Target, an alpha/beta hydrolase (the sequence may be one domain of it): MSILNVLISRDQLVVAVDTLAEDALTGSHSAGAKMLLIPQHNVLLATRGGAQFFLKIYELVLQASFRADFSIEKLSAEMGSVMDQLWPNYERAAAEADLPIEQLGTEIILGGWSSGSGRMMATAYAKSDSRCPTTVQPIGGQFASPGDPLKGVAPSMLQADLMTAGRLQAHYLNEQMGRQVAGGRLLIGFLQQGQAVVKDLGPI

Starting binder, a nanobody, numbered like the target by simple position along the chain: EVQLVESGGGVVQPGGSLRLSCVASRIFSSGDPMAWYRQTPGNQRDWLATIPYGGITQYADSVKGRFTVSRDNAKNTVYLQMNSLRPEDTALYYCRDKFFGYWGQGTLVTVSS

The predicted pose of the binder on its target:
């Protein structure tokens, strides 16, 4: 499991993730990298769900970032198809490792500054099996996963409010699952034109 | 635990209509993409439609134009409106939470002629 909280305005993007990782076979906890930057292009990737698929996607995006025609617009348009093309190999590798196939679901956030439109863009991509296309969801204000614990809470990019939201999301998931599936620390990624920063806001 | 409950299945003649509902017994997230699948005996579940919280619904070619998915986020309910039903639409219909991977128990649709 994991939490995501994405807030976007014209000029700014904030993405919050937890650091708790759970081993799919043993249930053991560790800390996981769920947010990665391509700072020279003002691009951020974040994930919820399977870490191995996320790392493969980051690898490909990083390789693509060396091309002269790299842009957030082109990447956003192609990401869903790339995820569809890669998923069967990922699903096969997971089956060979005796991982629970129906629990491989992966959500990826792609965010970045668009020089073409002069604004931040963010898109959520979700893939769970080879039988359906990747779900593509442009983000126009806030995207929260889980979102229900934040109903009635005003969106805010203030760090104290992001911490409160992260704690609500983690508590909700842990209560629903009857075990700790979210937690550790809250990391935020902050993007604006010419700046990409990741901060650790502390334990949640 | 999260449980998804499908309802609205039944017997209908070819050309008829049914509306299926899927209600979550616990709320995981109103933001999760929800999907409909169907299964005939001895086969894998086939994807039919996906509805995100916001954004574009997607349909399998076999049902596009005949089936419509919608959601009522206040009720944690997803609907599948099935029109112009054909005998090959006879199946056990499931909803699924695509992020957490939960399945419902299914509701049977029979299109008999």

Nothing here has been tested in the laboratory: the structures and every effect on binding are a model's predictions.

## K98P

Position 98 lies in CDR3, the binder's third variable loop. The starting design is the first working design, and its modelled placement on the target is too uncertain to say what K98 touches. What happens when this long, positively charged side chain becomes a compact, uncharged proline?

Predicted binding is essentially unchanged, so the working design keeps K98. In the variant, P98 rests against the target's S128. Since the lysine's charge can go without a visible penalty, it is probably not decisive in this context.

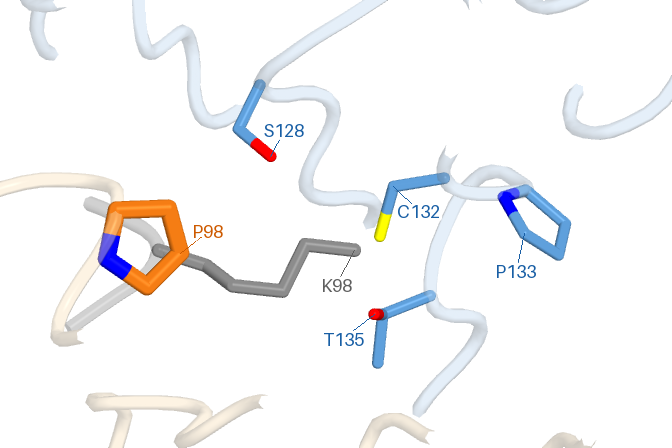
Close-up of K98P, with the old side chain gray, the new one orange and the target's residues blue, including S128, C132, P133 and T135. Dashes in these pictures mark polar contacts in a single prediction; some don't hold up in repeat predictions, and the text doesn't count them.

## S29R

S29 is a small polar residue in CDR1, the first variable loop. Its partners on the target cannot be read from the uncertain starting model. Does a long, positively charged arginine do better here?

The substitution leaves predicted affinity about where it was, and S29 stays. The variant's placement is uncertain too, so there are no dependable contacts to show whether the added charge meets anything on the target.

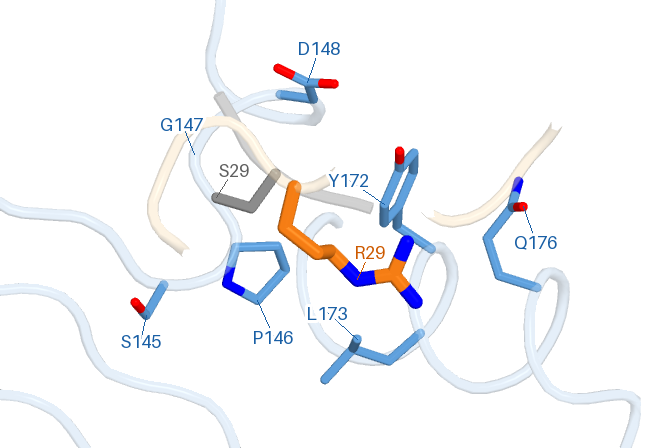
Close-up of S29R near the target's P146, G147, D148 and Y172.

## F28T + R96N

Two binder residues change together: F28 in CDR1 loses its aromatic ring to threonine, and R96 in CDR3 loses its positive charge to asparagine. Neither old residue has contacts that can be trusted. How does the pair fare?

The variant is predicted to weaken binding, and neither substitution is carried forward. No reliable contacts emerge to explain the drop. Because the two changes arrive together, the loss could come from the missing ring, the missing charge or both.

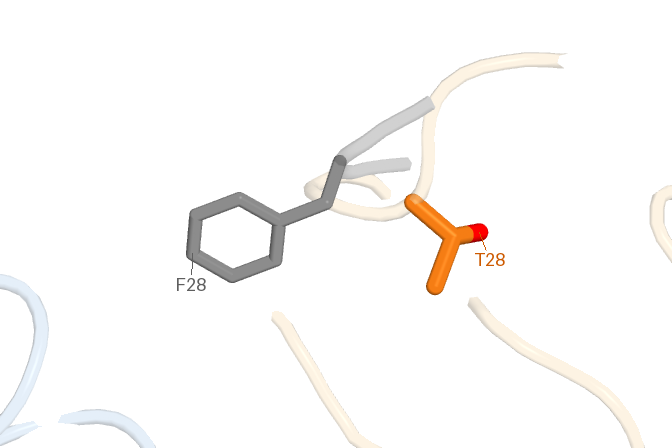
Close-up of F28T, with the old binder laid onto the new pose and no target residue close enough to be drawn.

## G101N

G101 sits near the end of CDR3. Glycine has no side chain beyond a hydrogen, and the model does not settle what lies next to it. Can this spot take the larger, polar asparagine?

The predicted effect is negative, and G101 remains in the working design. The new residue's surroundings are as unclear as the old one's. Glycine allows a loop unusual freedom, so lost flexibility is one possible cause, but the contacts neither support nor exclude it.

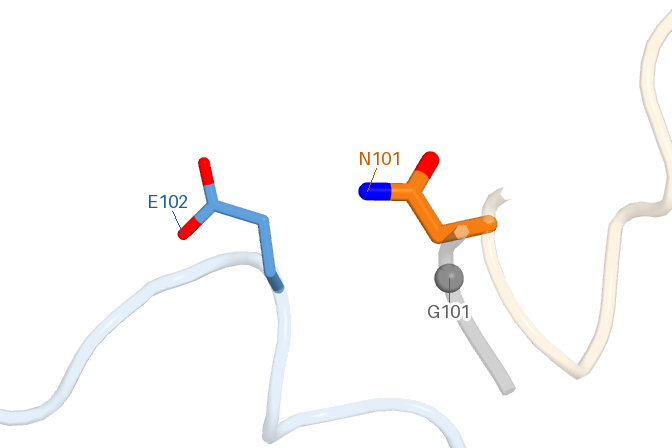
Close-up of G101N with the target's E102.

## S29Y

Back in CDR1, S29 is still the residue in the working design, and its contacts are still unresolved. What if it becomes tyrosine, which is large and aromatic but carries no charge?

Predicted affinity decreases, and the serine stays. Size alone is a poor explanation, since the long arginine at this same position makes no real difference. With no trustworthy contacts for Y29, the cause stays open.

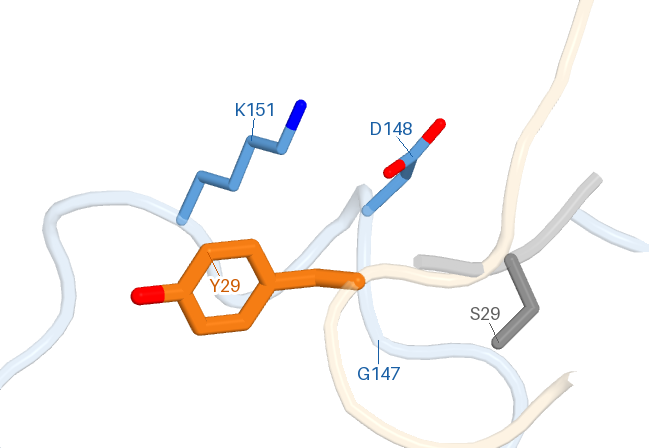
Close-up of S29Y, with the old binder laid onto the new pose, near the target's G147, D148 and K151.

## S29Y + F99W

Here the CDR1 tyrosine returns with a partner: F99 in CDR3 becomes tryptophan, a larger aromatic residue. What F99 touches in the working design cannot be said with confidence. Does the second substitution change the picture?

The modelled interface deteriorates relative to the working design, which keeps both S29 and F99. S29Y is already unfavorable alone, so this result does not show whether F99W helps, harms or does nothing. The contacts are too uncertain to decide.

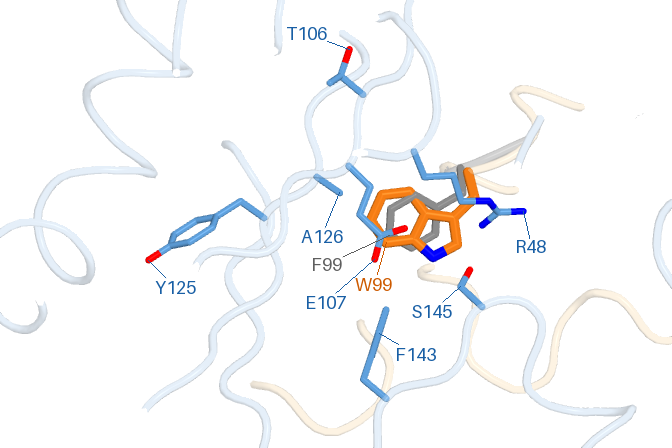
Close-up of F99W near the target's R48, E107, A126 and F143.

## S30Y + Q58L

This variant changes two loops. In CDR1, the small polar S30 becomes tyrosine; in CDR2, the second variable loop, the polar Q58 becomes the greasy leucine. The old contacts of both are unresolved. Is the combination an improvement?

It is predicted to weaken binding, and both original residues are kept. Neither new side chain has a dependable position against the target, and neither substitution is tested alone, so the loss cannot be assigned.

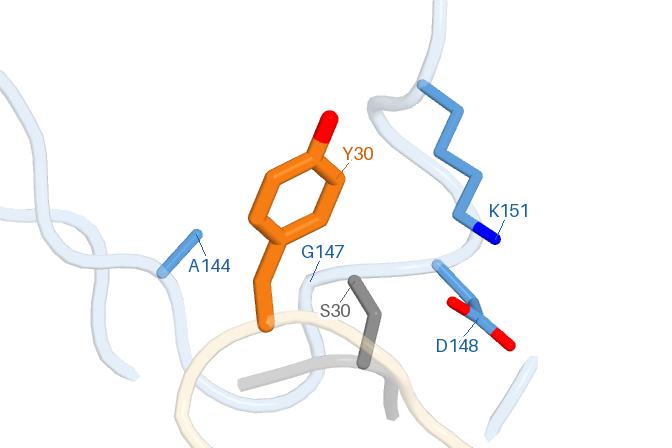
Close-up of S30Y near the target's A144, G147, D148 and K151.

## G31F

G31 is a CDR1 glycine with nothing to reach out with, and its neighbors on the target are uncertain. Does a large, wholly greasy phenylalanine give the loop something useful to hold with?

Predicted binding is reduced, so G31 stays. A bulky ring might be expected to add contact, but the model gives F31 no reliable placement, and the reason for the loss cannot be read from the structure.

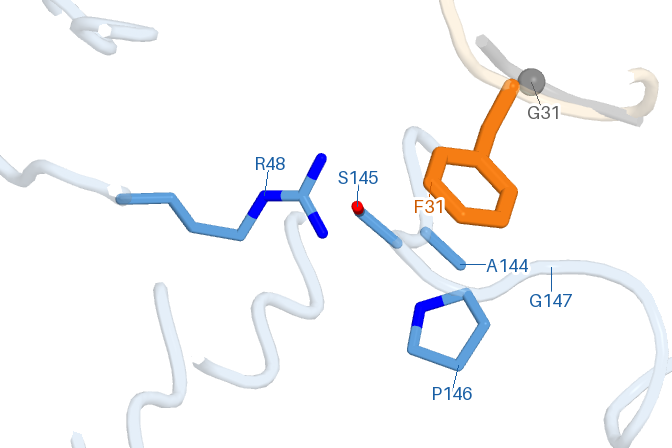
Close-up of G31F near the target's R48, A144, P146 and G147.

## S29D + G31Y

Two CDR1 positions now change at once: S29 becomes the negatively charged aspartate, and G31 becomes tyrosine, which is phenylalanine with an added hydroxyl. The contacts of the old pair remain unknown. What does this combination do?

Predicted binding is improved, and both substitutions enter the working design. The model now places the loop confidently. D29 lies against the target's P146 and D148, and its side chain hydrogen-bonds to the backbone of G147 and D148, although two negative charges sit close together at D148. Y31 rests on F143, A144 and G147. These contacts plausibly explain the gain, but the pair cannot be split.

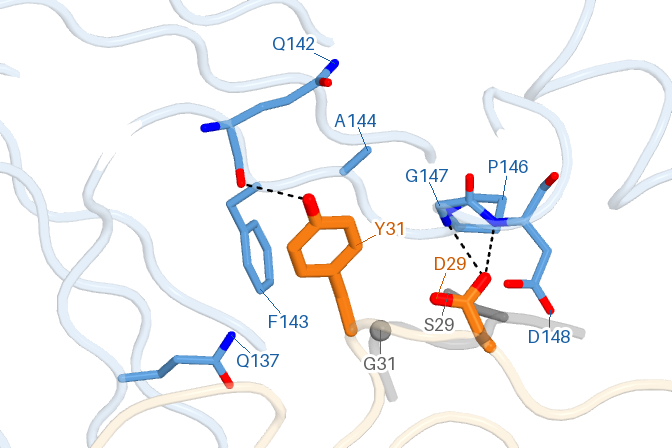
Close-up of S29D and G31Y near the target's F143, A144, P146, G147 and D148.

## D29Y + P33S

D29 now holds the backbone of the target's G147 and D148, while P33, also in CDR1, rests against the target's T135. What follows if D29 becomes tyrosine and P33 becomes the smaller, polar serine?

Predicted affinity decreases sharply, and D29 and P33 are both retained. The confident placement disappears, leaving no contacts to read for either new residue. Losing the aspartate's hydrogen bonds and the proline's greasy surface could each contribute, and this variant does not separate them.

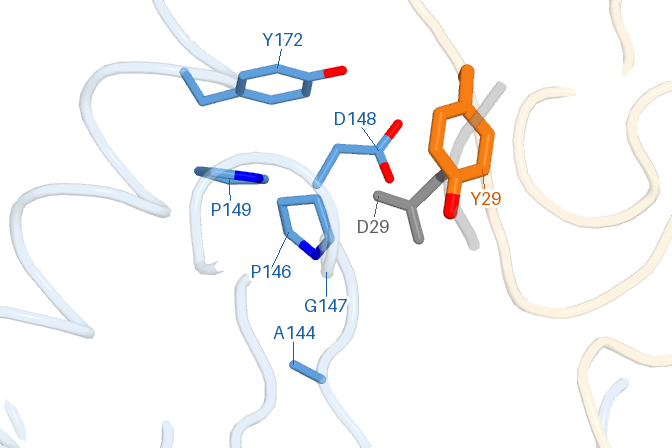
Close-up of D29Y, laid onto the earlier design's pose, near the target's P146, G147, D148 and Y172.

## F28Y

F28, at the start of CDR1, makes only slight contact with the target's D148. What does one extra hydroxyl do here?

The modelled interface improves, and Y28 joins the working design. The new contact is a hydrogen bond from Y28's backbone to the target's Y172, so it does not come from the added hydroxyl itself. Elsewhere, the binder's D32 gains a salt bridge with the target's R48, while R45 loses a backbone hydrogen bond to R131. The new pairing of opposite charges may account for part of the gain.

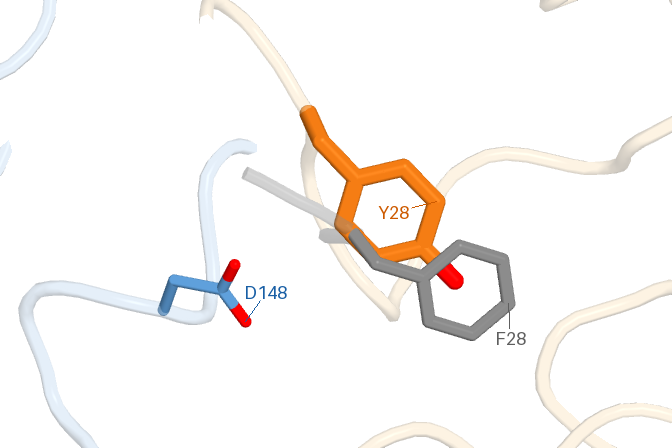
Close-up of F28Y with the target's D148.

## P52T

P52, in CDR2, has only light contact with the target's T135 and Q137. Threonine is similar in size but carries a hydroxyl. Does that matter here?

The predicted effect is strongly positive, and T52 is carried forward. It now lies snugly against T135 and Q137 and hydrogen-bonds to Q137, which proline's side chain cannot do; that is the likeliest local reason. Other contacts shift as well. The binder's Y31 gains a hydrogen bond to the backbone of Q142, P33 reaches A126, and R45 regains its backbone bond to R131, while K98 loses a hydrogen bond to T135.

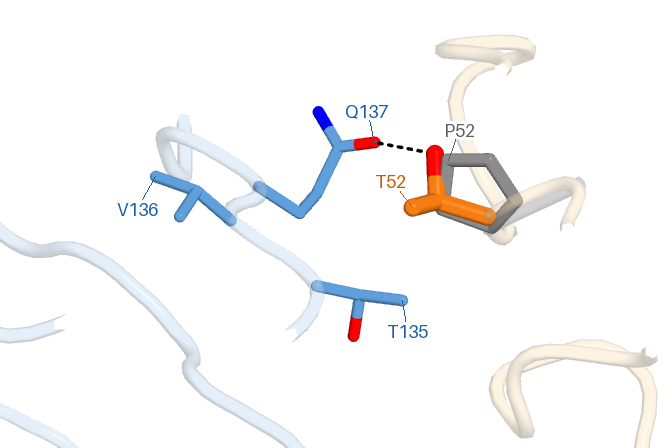
Close-up of P52T near the target's T135, V136 and Q137.

## F100Y

F100, in CDR3, rests against the target's M1. Tyrosine keeps the ring and adds a polar tip. Is that tip useful in this part of the interface?

This substitution is predicted to strengthen binding, and Y100 becomes part of the working design. The ring stays against M1, extends its contact to L173 and adds a hydrogen bond to the target's R48. The binder's K98 also gains one to S128. A residue both greasy and polar seems to suit a spot where greasy side chains lie beside a charged one.

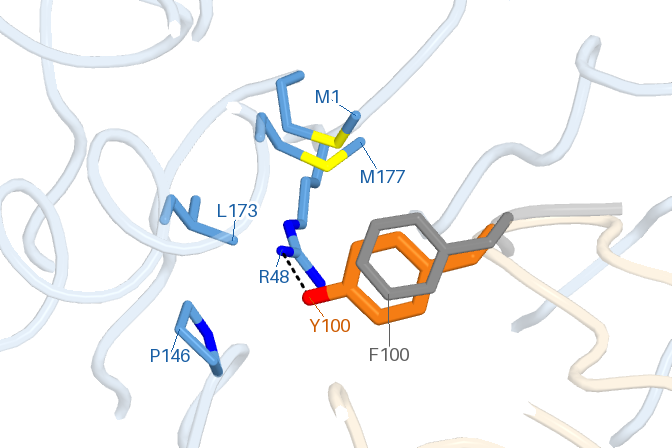
Close-up of F100Y near the target's M1, R48, L173 and M177.

## I56E

I56, a greasy CDR2 residue, lies against the target's Q137. Can a negatively charged glutamate take its place?

Predicted binding is greatly reduced, and I56 stays. E56 leaves Q137 and only grazes P138. The binder's Y31 also loses its contacts with Q142 and F143, even though D29 and S30 pick up hydrogen bonds at D148. A likely reason is that glutamate gives up greasy contact and brings a charge that finds no partner here.

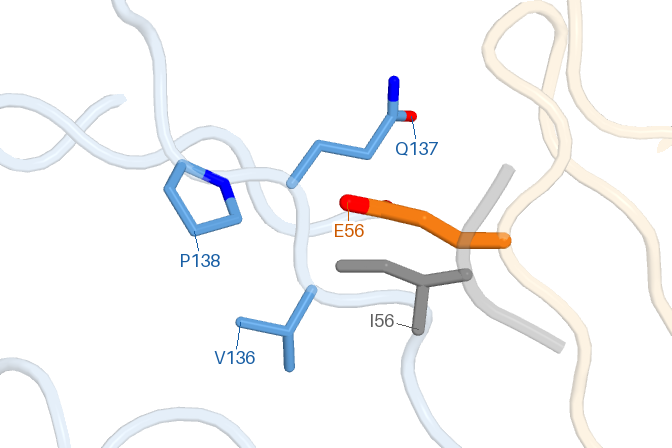
Close-up of I56E near the target's V136, Q137 and P138.

## R96Y

R96, in CDR3, forms salt bridges with the target's E102 and D129, and its side chain also hydrogen-bonds to the backbone of E102. Could a tyrosine's ring make up for the lost charge?

The modelled interface deteriorates badly, and R96 is kept. Y96 has only weak contact with S128 and D129. Nearby, the binder's Y37 loses contact with D129, W47 with R131 and K98 with A126. The simplest inference is that two acidic target residues are left without their positive partner.

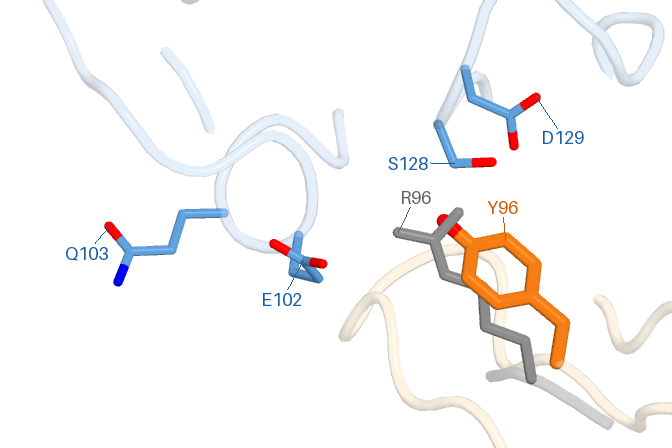
Close-up of R96Y near the target's E102, Q103, S128 and D129.

## G54R + R96K

In the working design, G54 in CDR2 makes a backbone hydrogen bond to the target's Q137, and R96 holds E102 and D129 as before. What if G54 becomes arginine while R96 becomes lysine, which keeps the positive charge?

Predicted affinity decreases, and neither substitution is kept. K96 preserves both salt bridges but loses the hydrogen bond to E102's backbone. R54 bonds to the backbone of G140 instead of Q137, and the neighboring T52 loses its contact with T135 and its bond to Q137. K98 and Q58 gain contacts with T135 and P133, evidently without making up the difference. Either substitution could be responsible.

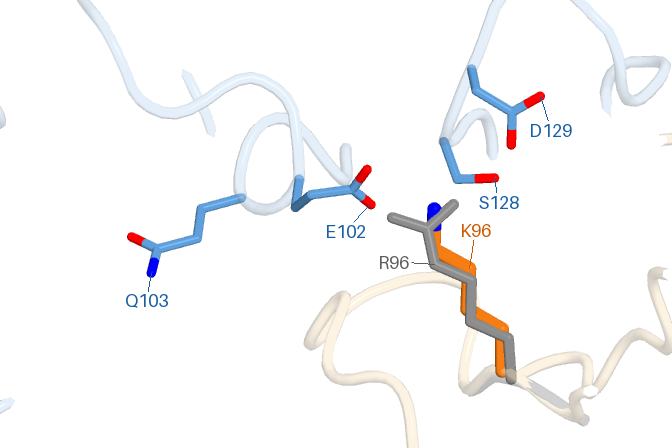
Close-up of R96K near the target's E102, Q103, S128 and D129.

## T52D

T52 lies against the target's T135 and Q137 and hydrogen-bonds to Q137. Aspartate is also small and polar, but negatively charged. Is it an adequate stand-in?

The predicted effect is negative, and T52 stays. D52 still touches Q137 but loses the hydrogen bond and the contact with T135. The binder's T50, G54 and I56 also lose contacts along this strand, while K98 gains hydrogen bonds to T135 and the backbone of A126. A charge without an opposite partner probably fits less well here than a neutral hydroxyl.

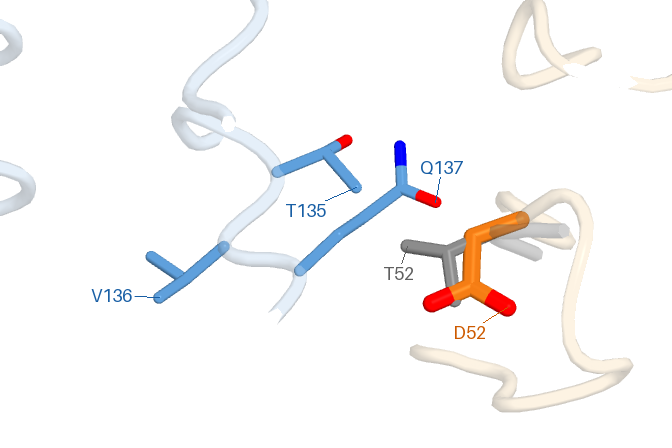
Close-up of T52D near the target's T135, V136 and Q137.

## What this target wants from a binder

The best design overall is the F100Y variant, which carries F28Y, S29D, G31Y, P52T and F100Y. Its predicted binding is far better than the starting design's.

Final binder: EVQLVESGGGVVQPGGSLRLSCVASRIYDSYDPMAWYRQTPGNQRDWLATITYGGITQYADSVKGRFTVSRDNAKNTVYLQMNSLRPEDTALYYCRDKFYGYWGQGTLVTVSS

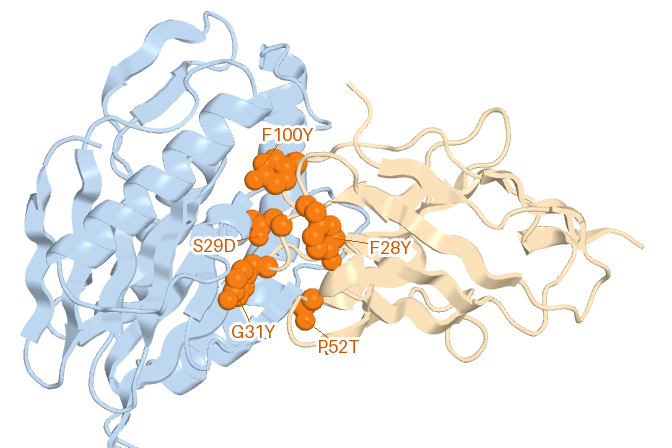
The whole final complex, with the target pale blue, the binder pale orange and the side chains that differ from the start shown as orange spheres.

In CDR1, the predictions favor aspartate at 29 and tyrosine at 31 as a pair, reaching the target's stretch from Q142 to G147. Their separate shares are unknown, but tyrosine at 29 and phenylalanine at 31 each look unfavorable in the starting design. Tyrosine is preferred to phenylalanine at 28, for reasons the contacts only partly explain.

CDR2 meets the target's strand around T135 and Q137. Position 52 favors a small, neutral side chain with a hydroxyl, better than either proline or aspartate. Position 56 favors a greasy one. Negative charge is best avoided at both. Glycine at 54 looks worth keeping, though its replacement was tried only alongside R96K.

In CDR3, position 96 calls for a positive charge facing E102 and D129. Arginine is the safest choice: tyrosine is much worse, and lysine is unproven because it came with G54R. Position 100 favors tyrosine, which can meet M1, L173 and R48 together. Glycine at 101 is preferred to asparagine. K98 makes many contacts in the final model, yet proline cost nothing in the starting design, so its importance remains open.